The binder covers a stretch of beta strands on apolipoprotein D from Diprioninae, along with a neighboring loop rich in leucine and valine. The surface mixes aromatic and aliphatic side chains with serines and a few charged residues. The binder is a nanobody (VHH) of 124 residues, numbered sequentially along its chain, as is the target, rather than by an antibody scheme.

Target sequence: MQWFALPLLFVSGSLAQLTGWGDCPTVTSMTDFVPASYMGLWYESYRTVAIFEAGAVCVTATYTLNDNGTVTVENSAKSVLLGSSSITGLATIVGDSDNGILSVKFSSLPFVASYQVLDTDYTNWASVFSCTKFGLFNLQFYWVLTRDQSPLTTILDEAFAVYTTNGLKTKYLAQTNQTGC

Starting binder: QVQLVESGGGLVQAGGSLTLSCVASGRTSSIGAMGWFRQAPGKEREFVAAIRRIGGKTNYADSVKGRFTISRDDAKNTVYLQMNSLKPEETAVYYCAAEVPGLEGLTLVFTLYWGQGTQVTVSS

Backbone model:
């Protein structure tokens, strides 16, 4: 009893970076994605956490569709000591515009990140996935974005179901603090 | 990794002054801001003062404005808190904190590092 219960309680902490061996998992993105309907302000409601001590509050992403078909990305967050901070990037649609697959580059950083909208209803929620291969393993990131800062649990349930339908585990998603904004 | 070591706490009479020091070591070039918090017995830890690395802008809790001054010495990776006109209710453990910005995927994140704390006791 003691040895079985103690290991389970200890392992249940949210300290591990979400990783896998080899290539990124195959996931299904949308086939009817409408970029113009996806634009505007999104709150980060949940995300995967890599470092327990790392955090941010009042996290938002704002997307603006440009005339040339690219997307301006402004990701913002608030911290205890630094206050409000933001980083600006450019997203480029990869392949057909209806698949929800983008490539994001922040102007201050030398690398490009994948951005895959697994599903969204445009007006309440979005389930986003990113994966990067790093040597013999991959690093995975999940984001649940919502239009409301304090979404209803039914909205969250819809967004979380997208991950489970794709065979992805939701236990690694942690709630982002949206208070004091 | 960032490590923080406070010093300068002690016993002082009301109306007196005290200077706290906090030395940062490790990946100090990654620090975006440093600051001070305090925790009195039976109370929650509260913000006192902060200073940004870039631009050197400062921020103070209302209760200490005009009496406390935060400053930094970049060459020594040290932040100071000058506390003047101390009141008995400012008796607390004072903690140094450092905040390191970064990215987790596409999210801006901030890692907050804490020192061990230094006791300040203000006698009546």

In the starting design, the binder's A33, F37, F47 and A50 gather around the target loop that carries V80, L81 and L82. CDR3 supplies most of the other contacts, running from that loop across the strands to the target's Y115 and W143.

All structures here are computed, and effects on binding are estimated from those models rather than measured. Each variant is built on and compared with the parent, meaning the best design up to that point.

## Variant 1: P101N

Against the target, the P101N form is predicted to perform better than the parent. The binder's P101, in CDR3, packs against the target's L82, whereas the asparagine has no steady partner. The binder's F37 also loses touch with the target's V80. These contacts do not explain the gain, though removing proline's backbone constraint may let CDR3 settle more comfortably. P101N is carried forward.

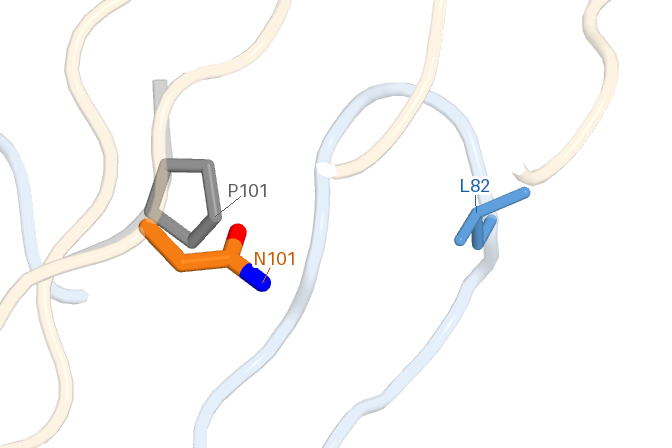
P101N near the target's L82, with the old side chain in gray, the new one in orange and target residues in blue. Each close-up shows one of several predicted models, with close polar atoms joined by dashes; some don't hold up in repeat predictions, and the text doesn't count them.

## Variant 2: G105R

G105R, in the binder's CDR3, is predicted to strongly disfavor binding. The glycine only grazes the target's F141 and W143, and with arginine the model finds no reliable placement for the binder. A long, charged side chain plausibly has no room beside these rings, but there are no trustworthy contacts to confirm this. Glycine stays.

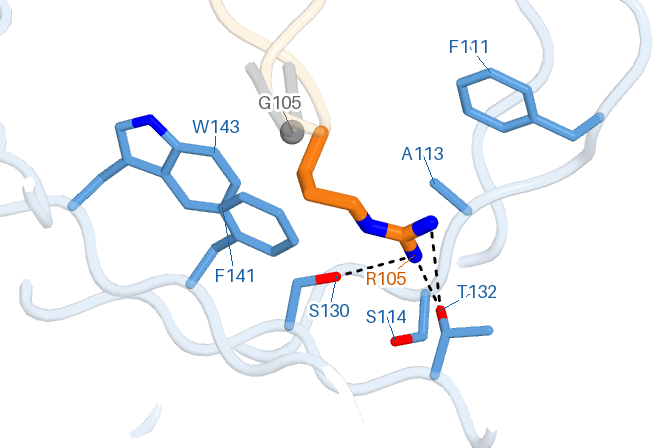
G105R with the target's F111, A113, S130, F141 and W143 among the nearby residues.

## Variant 3: L106F and L112Y

Given L106F and L112Y, both in CDR3, the binder is expected to bind the target better. Its L106 sits in a hydrophobic pocket lined by the target's V104, F106, Y115 and W143, with a backbone hydrogen bond to N75. Phenylalanine keeps all of this and also reaches A113, S114, S130 and F141, suggesting a fuller fit.

At binder position 112, leucine packs on the target's L81, while tyrosine rests against V80 and hydrogen bonds to its backbone. The binder's E99 loses its own bond to that backbone, and its N101 now touches the target's I87. This variant cannot divide the credit between the changes, and both are kept.

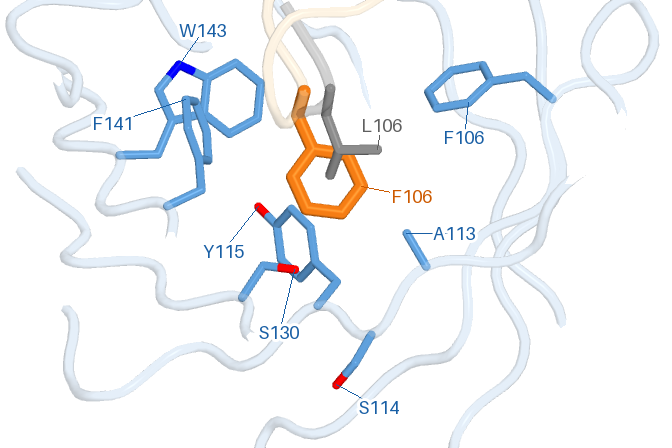
L106F among target residues including F106, Y115, F141 and W143.

## Variant 4: I51V

The I51V form is predicted to perform on a par with the parent. The binder's I51, in CDR2, scarcely reaches the target's L82, and valine makes no lasting contact. Trimming a side chain so marginal to the interface seems to matter little. The parent keeps isoleucine.

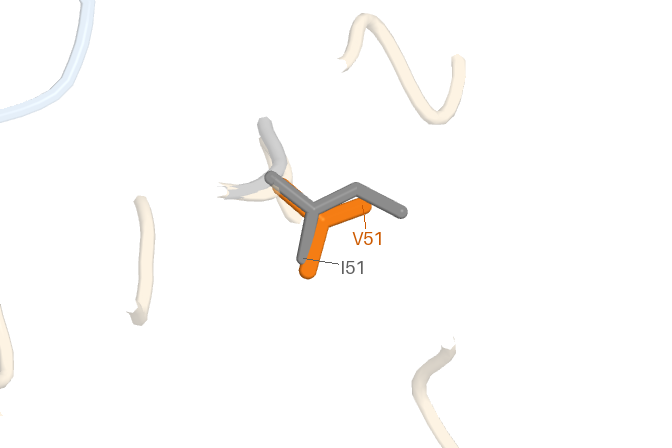
I51V, with no target residue close enough to be drawn.

## Variant 5: N101F and Y112F

Together, N101F and Y112F in CDR3 are predicted to weigh heavily against binding. Binder position 101 trades contact with the target's I87 for S85. Phenylalanine at 112 packs on the target's V80 and L81, but lacks the hydroxyl to bond with the V80 backbone. The salt bridge from the binder's E104 to the target's R47 also disappears. Lost polar contacts or the extra bulk at 101 could be responsible, and neither change is kept.

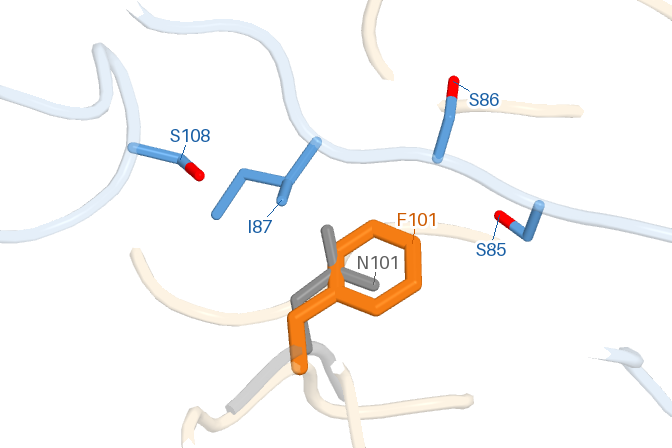
N101F beside the target's S85, S86, I87 and S108.

## Variant 6: G105P

If the binder is given G105P, it is expected to bind much worse. Its glycine lightly brushes the target's Q17 and F141, while proline packs against F141 and W143. However, the binder's neighboring F106 loses the target's F141, and its N101 loses I87. Proline may gain its contacts by distorting the loop and displacing the more useful phenylalanine. The parent is unchanged.

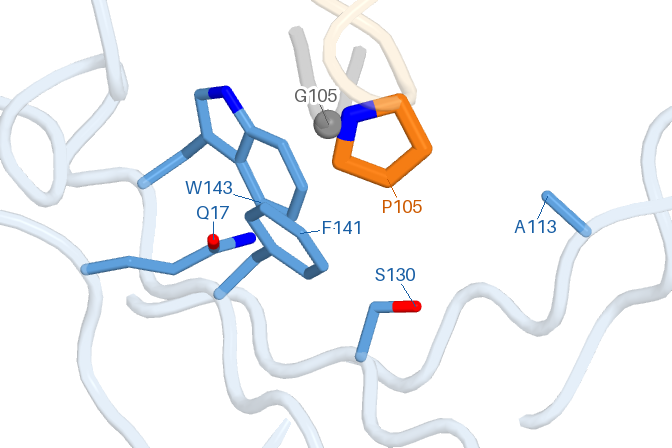
G105P near the target's Q17, A113, S130, F141 and W143.

## Variant 7: F110L

In the predictions, the F110L form outperforms the parent. The binder's F110, in CDR3, lies against the target's A77, K78, S79 and S85. Leucine keeps these contacts except for K78, and the binder's E99 stops packing on the target's L81. The contacts alone do not account for the improvement, although a smaller, more flexible side chain may sit more easily over alanine and serines. F110L is carried forward.

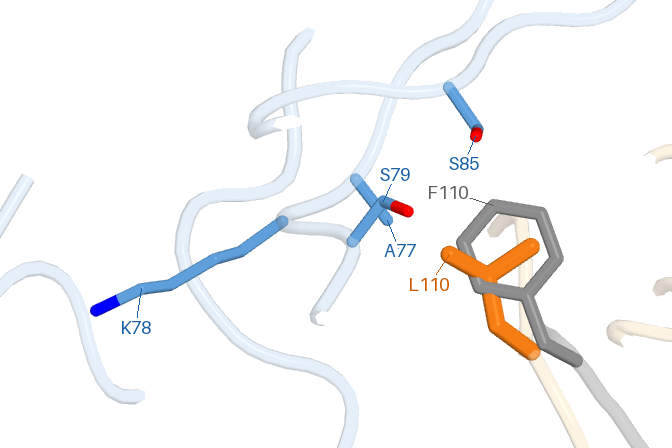
F110L against the target's A77, K78, S79 and S85.

## Variant 8: G105Q and L110V

Combining G105Q and L110V in CDR3 is predicted to be very unfavorable for binding. In the parent, G105 lies just within reach of the target's Q17 and F141, and L110 covers A77, S79 and S85. The variant cannot be placed on the target with confidence, so its contacts are unknown. The result fits the earlier trouble with replacing G105, but the shorter valine may contribute too. Both changes are dropped.

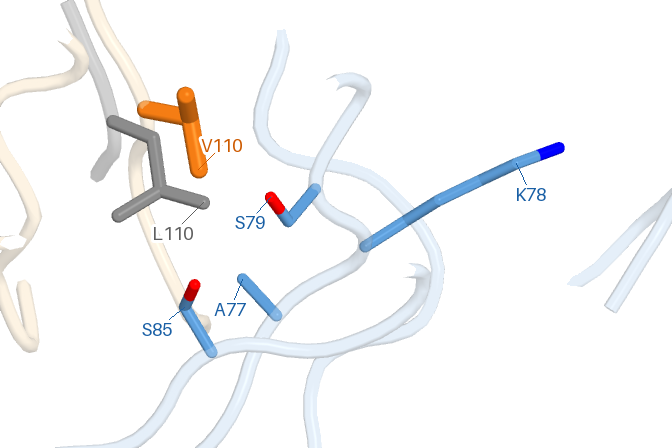
L110V beside the target's A77, K78, S79 and S85, with the variant laid onto the parent's pose.

## Variant 9: F106V and L108F

With F106V and L108F in CDR3, the binder is expected to bind far less well. Valine at 106 touches the target's Y115, S130 and W143, but gives up V104, F106, A113, F141 and the backbone bond to N75. At binder position 108, phenylalanine covers much the same strand surface as leucine, exchanging the target's S76 for S85. Between them, the binder's T107 loses its hydrogen bond to the target's E44. An underfilled pocket is a likely cause, though the changes are not separated here. Neither is kept.

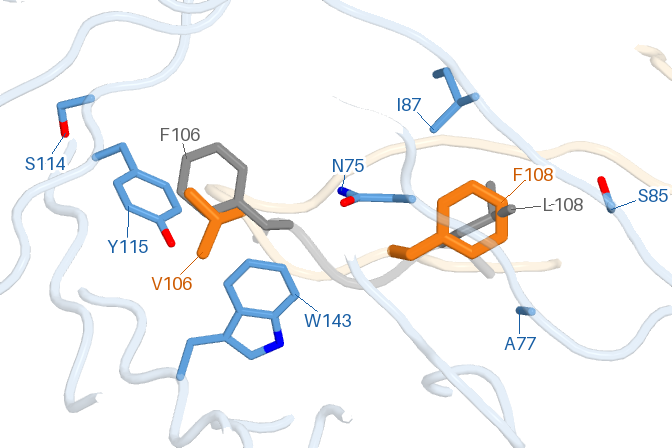
L108F and F106V with target residues including N75, A77, I87, Y115 and W143.

## Variant 10: F106G

The F106G form is predicted to fall far short of the parent. Glycine preserves the backbone hydrogen bond to the target's N75, but all of the ring's packing in the pocket vanishes. A new hydrogen bond from the binder's T107 to the target's W143 does not make up for it. This suggests that the side chain supplies much of the value of position 106, and phenylalanine stays.

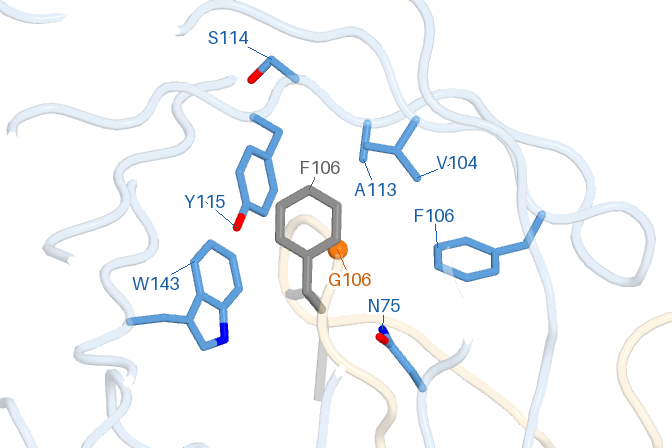
F106G with target residues including N75, V104, F106, Y115 and W143.

## Variant 11: F106T

F106T in the binder is computed to disfavor binding sharply. Threonine keeps the backbone bond to the target's N75, but within the pocket it touches only the target's F106. The binder's T107 again bonds to the target's W143, while losing its packing on E44. A short, polar side chain appears to be a poor filler for this largely aromatic pocket, and the change is dropped.

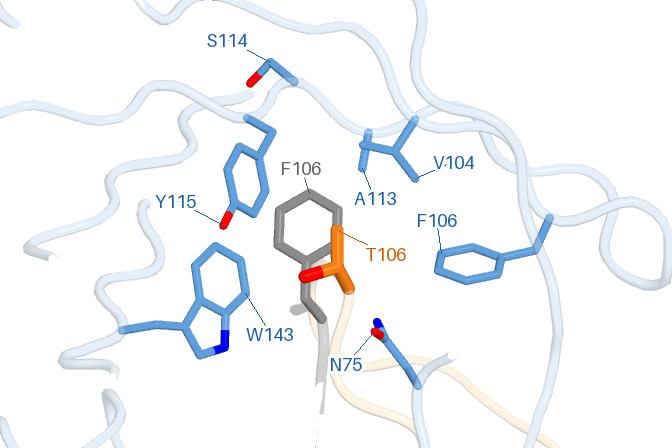
F106T with target residues including N75, F106, A113, Y115 and W143.

## Variant 12: G105P

If G105P is made in the current parent, which carries L110, the binder is again expected to bind much worse. Proline packs on the target's F141 and W143 where glycine barely makes contact, and once more the binder's F106 loses F141. The binder's L103 also parts from the target's F106, and its T107 from V59. Disturbance on both sides of the proline supports the idea that this stretch needs glycine's small size or backbone freedom. G105 remains.

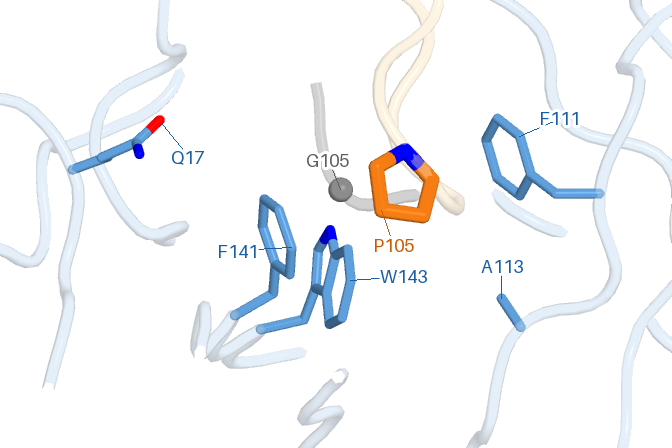
G105P near the target's Q17, F111, A113, F141 and W143.

## Variant 13: L108Y

Against the target, the L108Y form is predicted to do much worse than the parent. The binder's L108 lies across the target's N75, S76, A77, S86 and I87. Tyrosine retains these contacts and adds packing and a hydrogen bond with S85. Meanwhile, the binder's E99 loses its own bond to S85, and its T107 comes away from the target's E44 and V59, though it gains F141. The larger ring seems to win contacts at its neighbors' expense, so leucine stays.

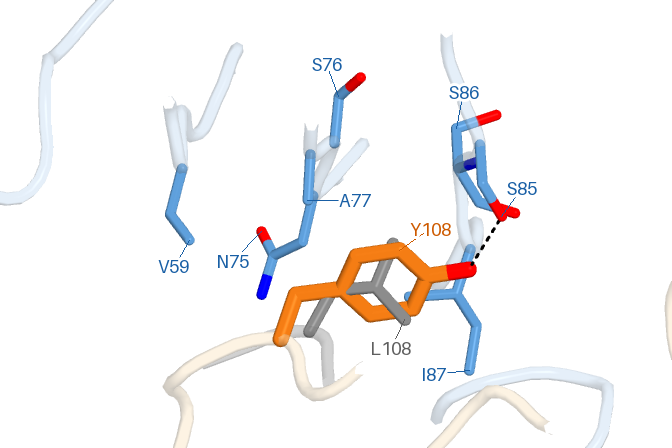
L108Y among target residues including V59, N75, A77, S85 and I87.

## Variant 14: E104G

E104G in CDR3 has a neutral predicted influence on binding. The binder's E104 forms a salt bridge with the target's R47 in the starting design, but in the current parent it only packs on A16. Glycine loses that contact and just skims the target's E53 and F141. The glutamate appears to contribute little at this stage, but removing it brings no gain and it is retained.

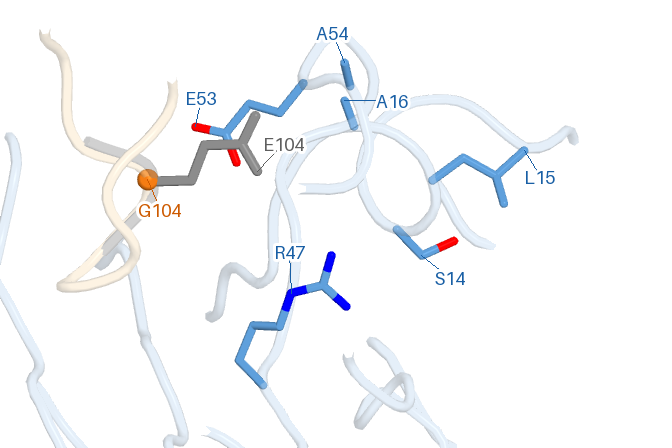
E104G near target residues including A16, R47 and E53.

## Variant 15: F106L

Given F106L, which restores the starting residue, the binder is expected to bind worse, though the drop is smaller than with glycine or threonine. Leucine keeps the backbone bond to the target's N75 and packs on Y115, S130, F141 and W143, but misses V104, F106 and A113. It seems to fill the pocket only in part. This single change supports a contribution from L106F in variant 3, and phenylalanine is kept.

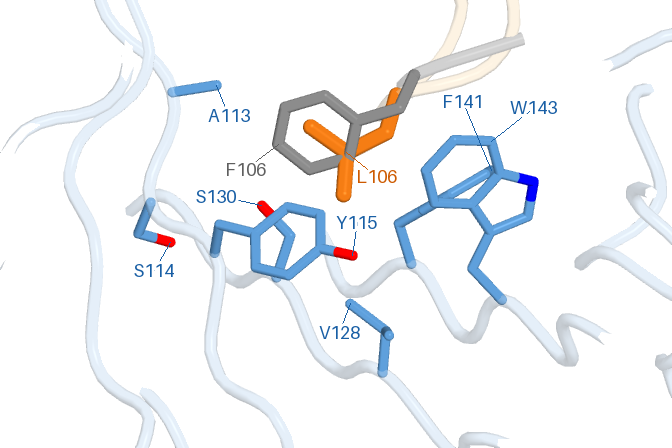
F106L with target residues including A113, Y115, S130, F141 and W143.

## Variant 16: F106Y

The F106Y form is predicted to perform far worse than the parent. Tyrosine keeps the backbone bond to the target's N75 and the packing on A113, Y115, F141 and W143, and it adds hydrogen bonds to the backbone of S114 and Y115. However, it loses the target's V104 and F106. Accommodating the hydroxyl may shift the ring off that hydrophobic wall, and burying a polar group may cost more than the new bonds return. The change is not kept.

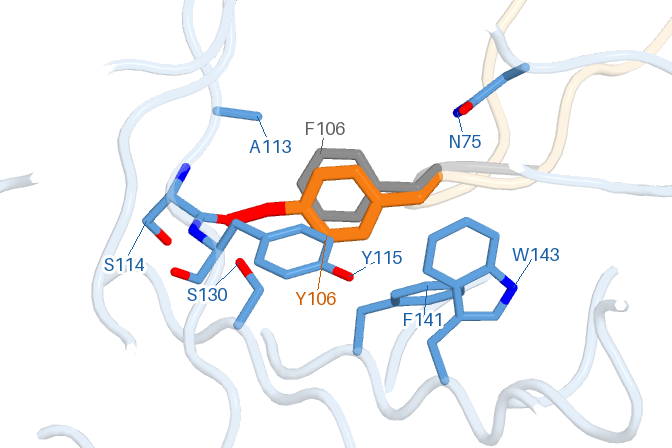
F106Y with target residues including N75, S114, Y115, F141 and W143.

## The resulting design

The best design overall is variant 7, which carries P101N, L106F, F110L and L112Y. Its modelled interface is confident, and it is predicted to bind far better than the starting design.

Final binder: QVQLVESGGGLVQAGGSLTLSCVASGRTSSIGAMGWFRQAPGKEREFVAAIRRIGGKTNYADSVKGRFTISRDDAKNTVYLQMNSLKPEETAVYYCAAEVNGLEGFTLVLTYYWGQGTQVTVSS

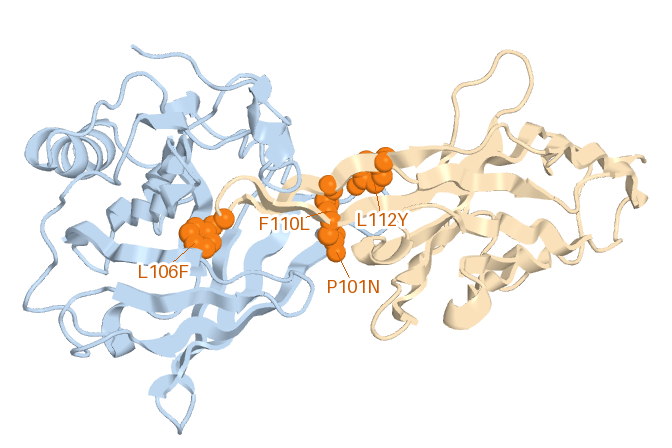
The whole final complex, with the target in pale blue, the binder in pale orange and the side chains that differ from the start as orange spheres.

## What this target wants from a binder

The predictions favor phenylalanine at binder position 106, filling the pocket formed by the target's V104, F106, A113, Y115, F141 and W143 while its backbone bonds to N75. Leucine is a weaker fit, and glycine, threonine and tyrosine are much poorer. At binder position 105, they favor glycine, since every variant that replaces it fares badly.

On the strands around the target's A77 and S85, leucine is preferred at binder positions 108 and 110, over tyrosine and phenylalanine respectively. Asparagine does better than proline at 101. The binder's T107 bonds to the target's E44, and its E99 to S79 and S85, although neither is tested directly.

The target's V80 to L82 loop stays cradled by the binder's A33, F37, F47, A50 and R52, with N59 and Y112 bonding to its backbone. The tyrosine's own contribution is not isolated. Binder positions 51 and 104 tolerate the smaller residues tried. Above all, the predictions favor avoiding bulk or polar groups that add contacts of their own while loosening the existing fit of CDR3.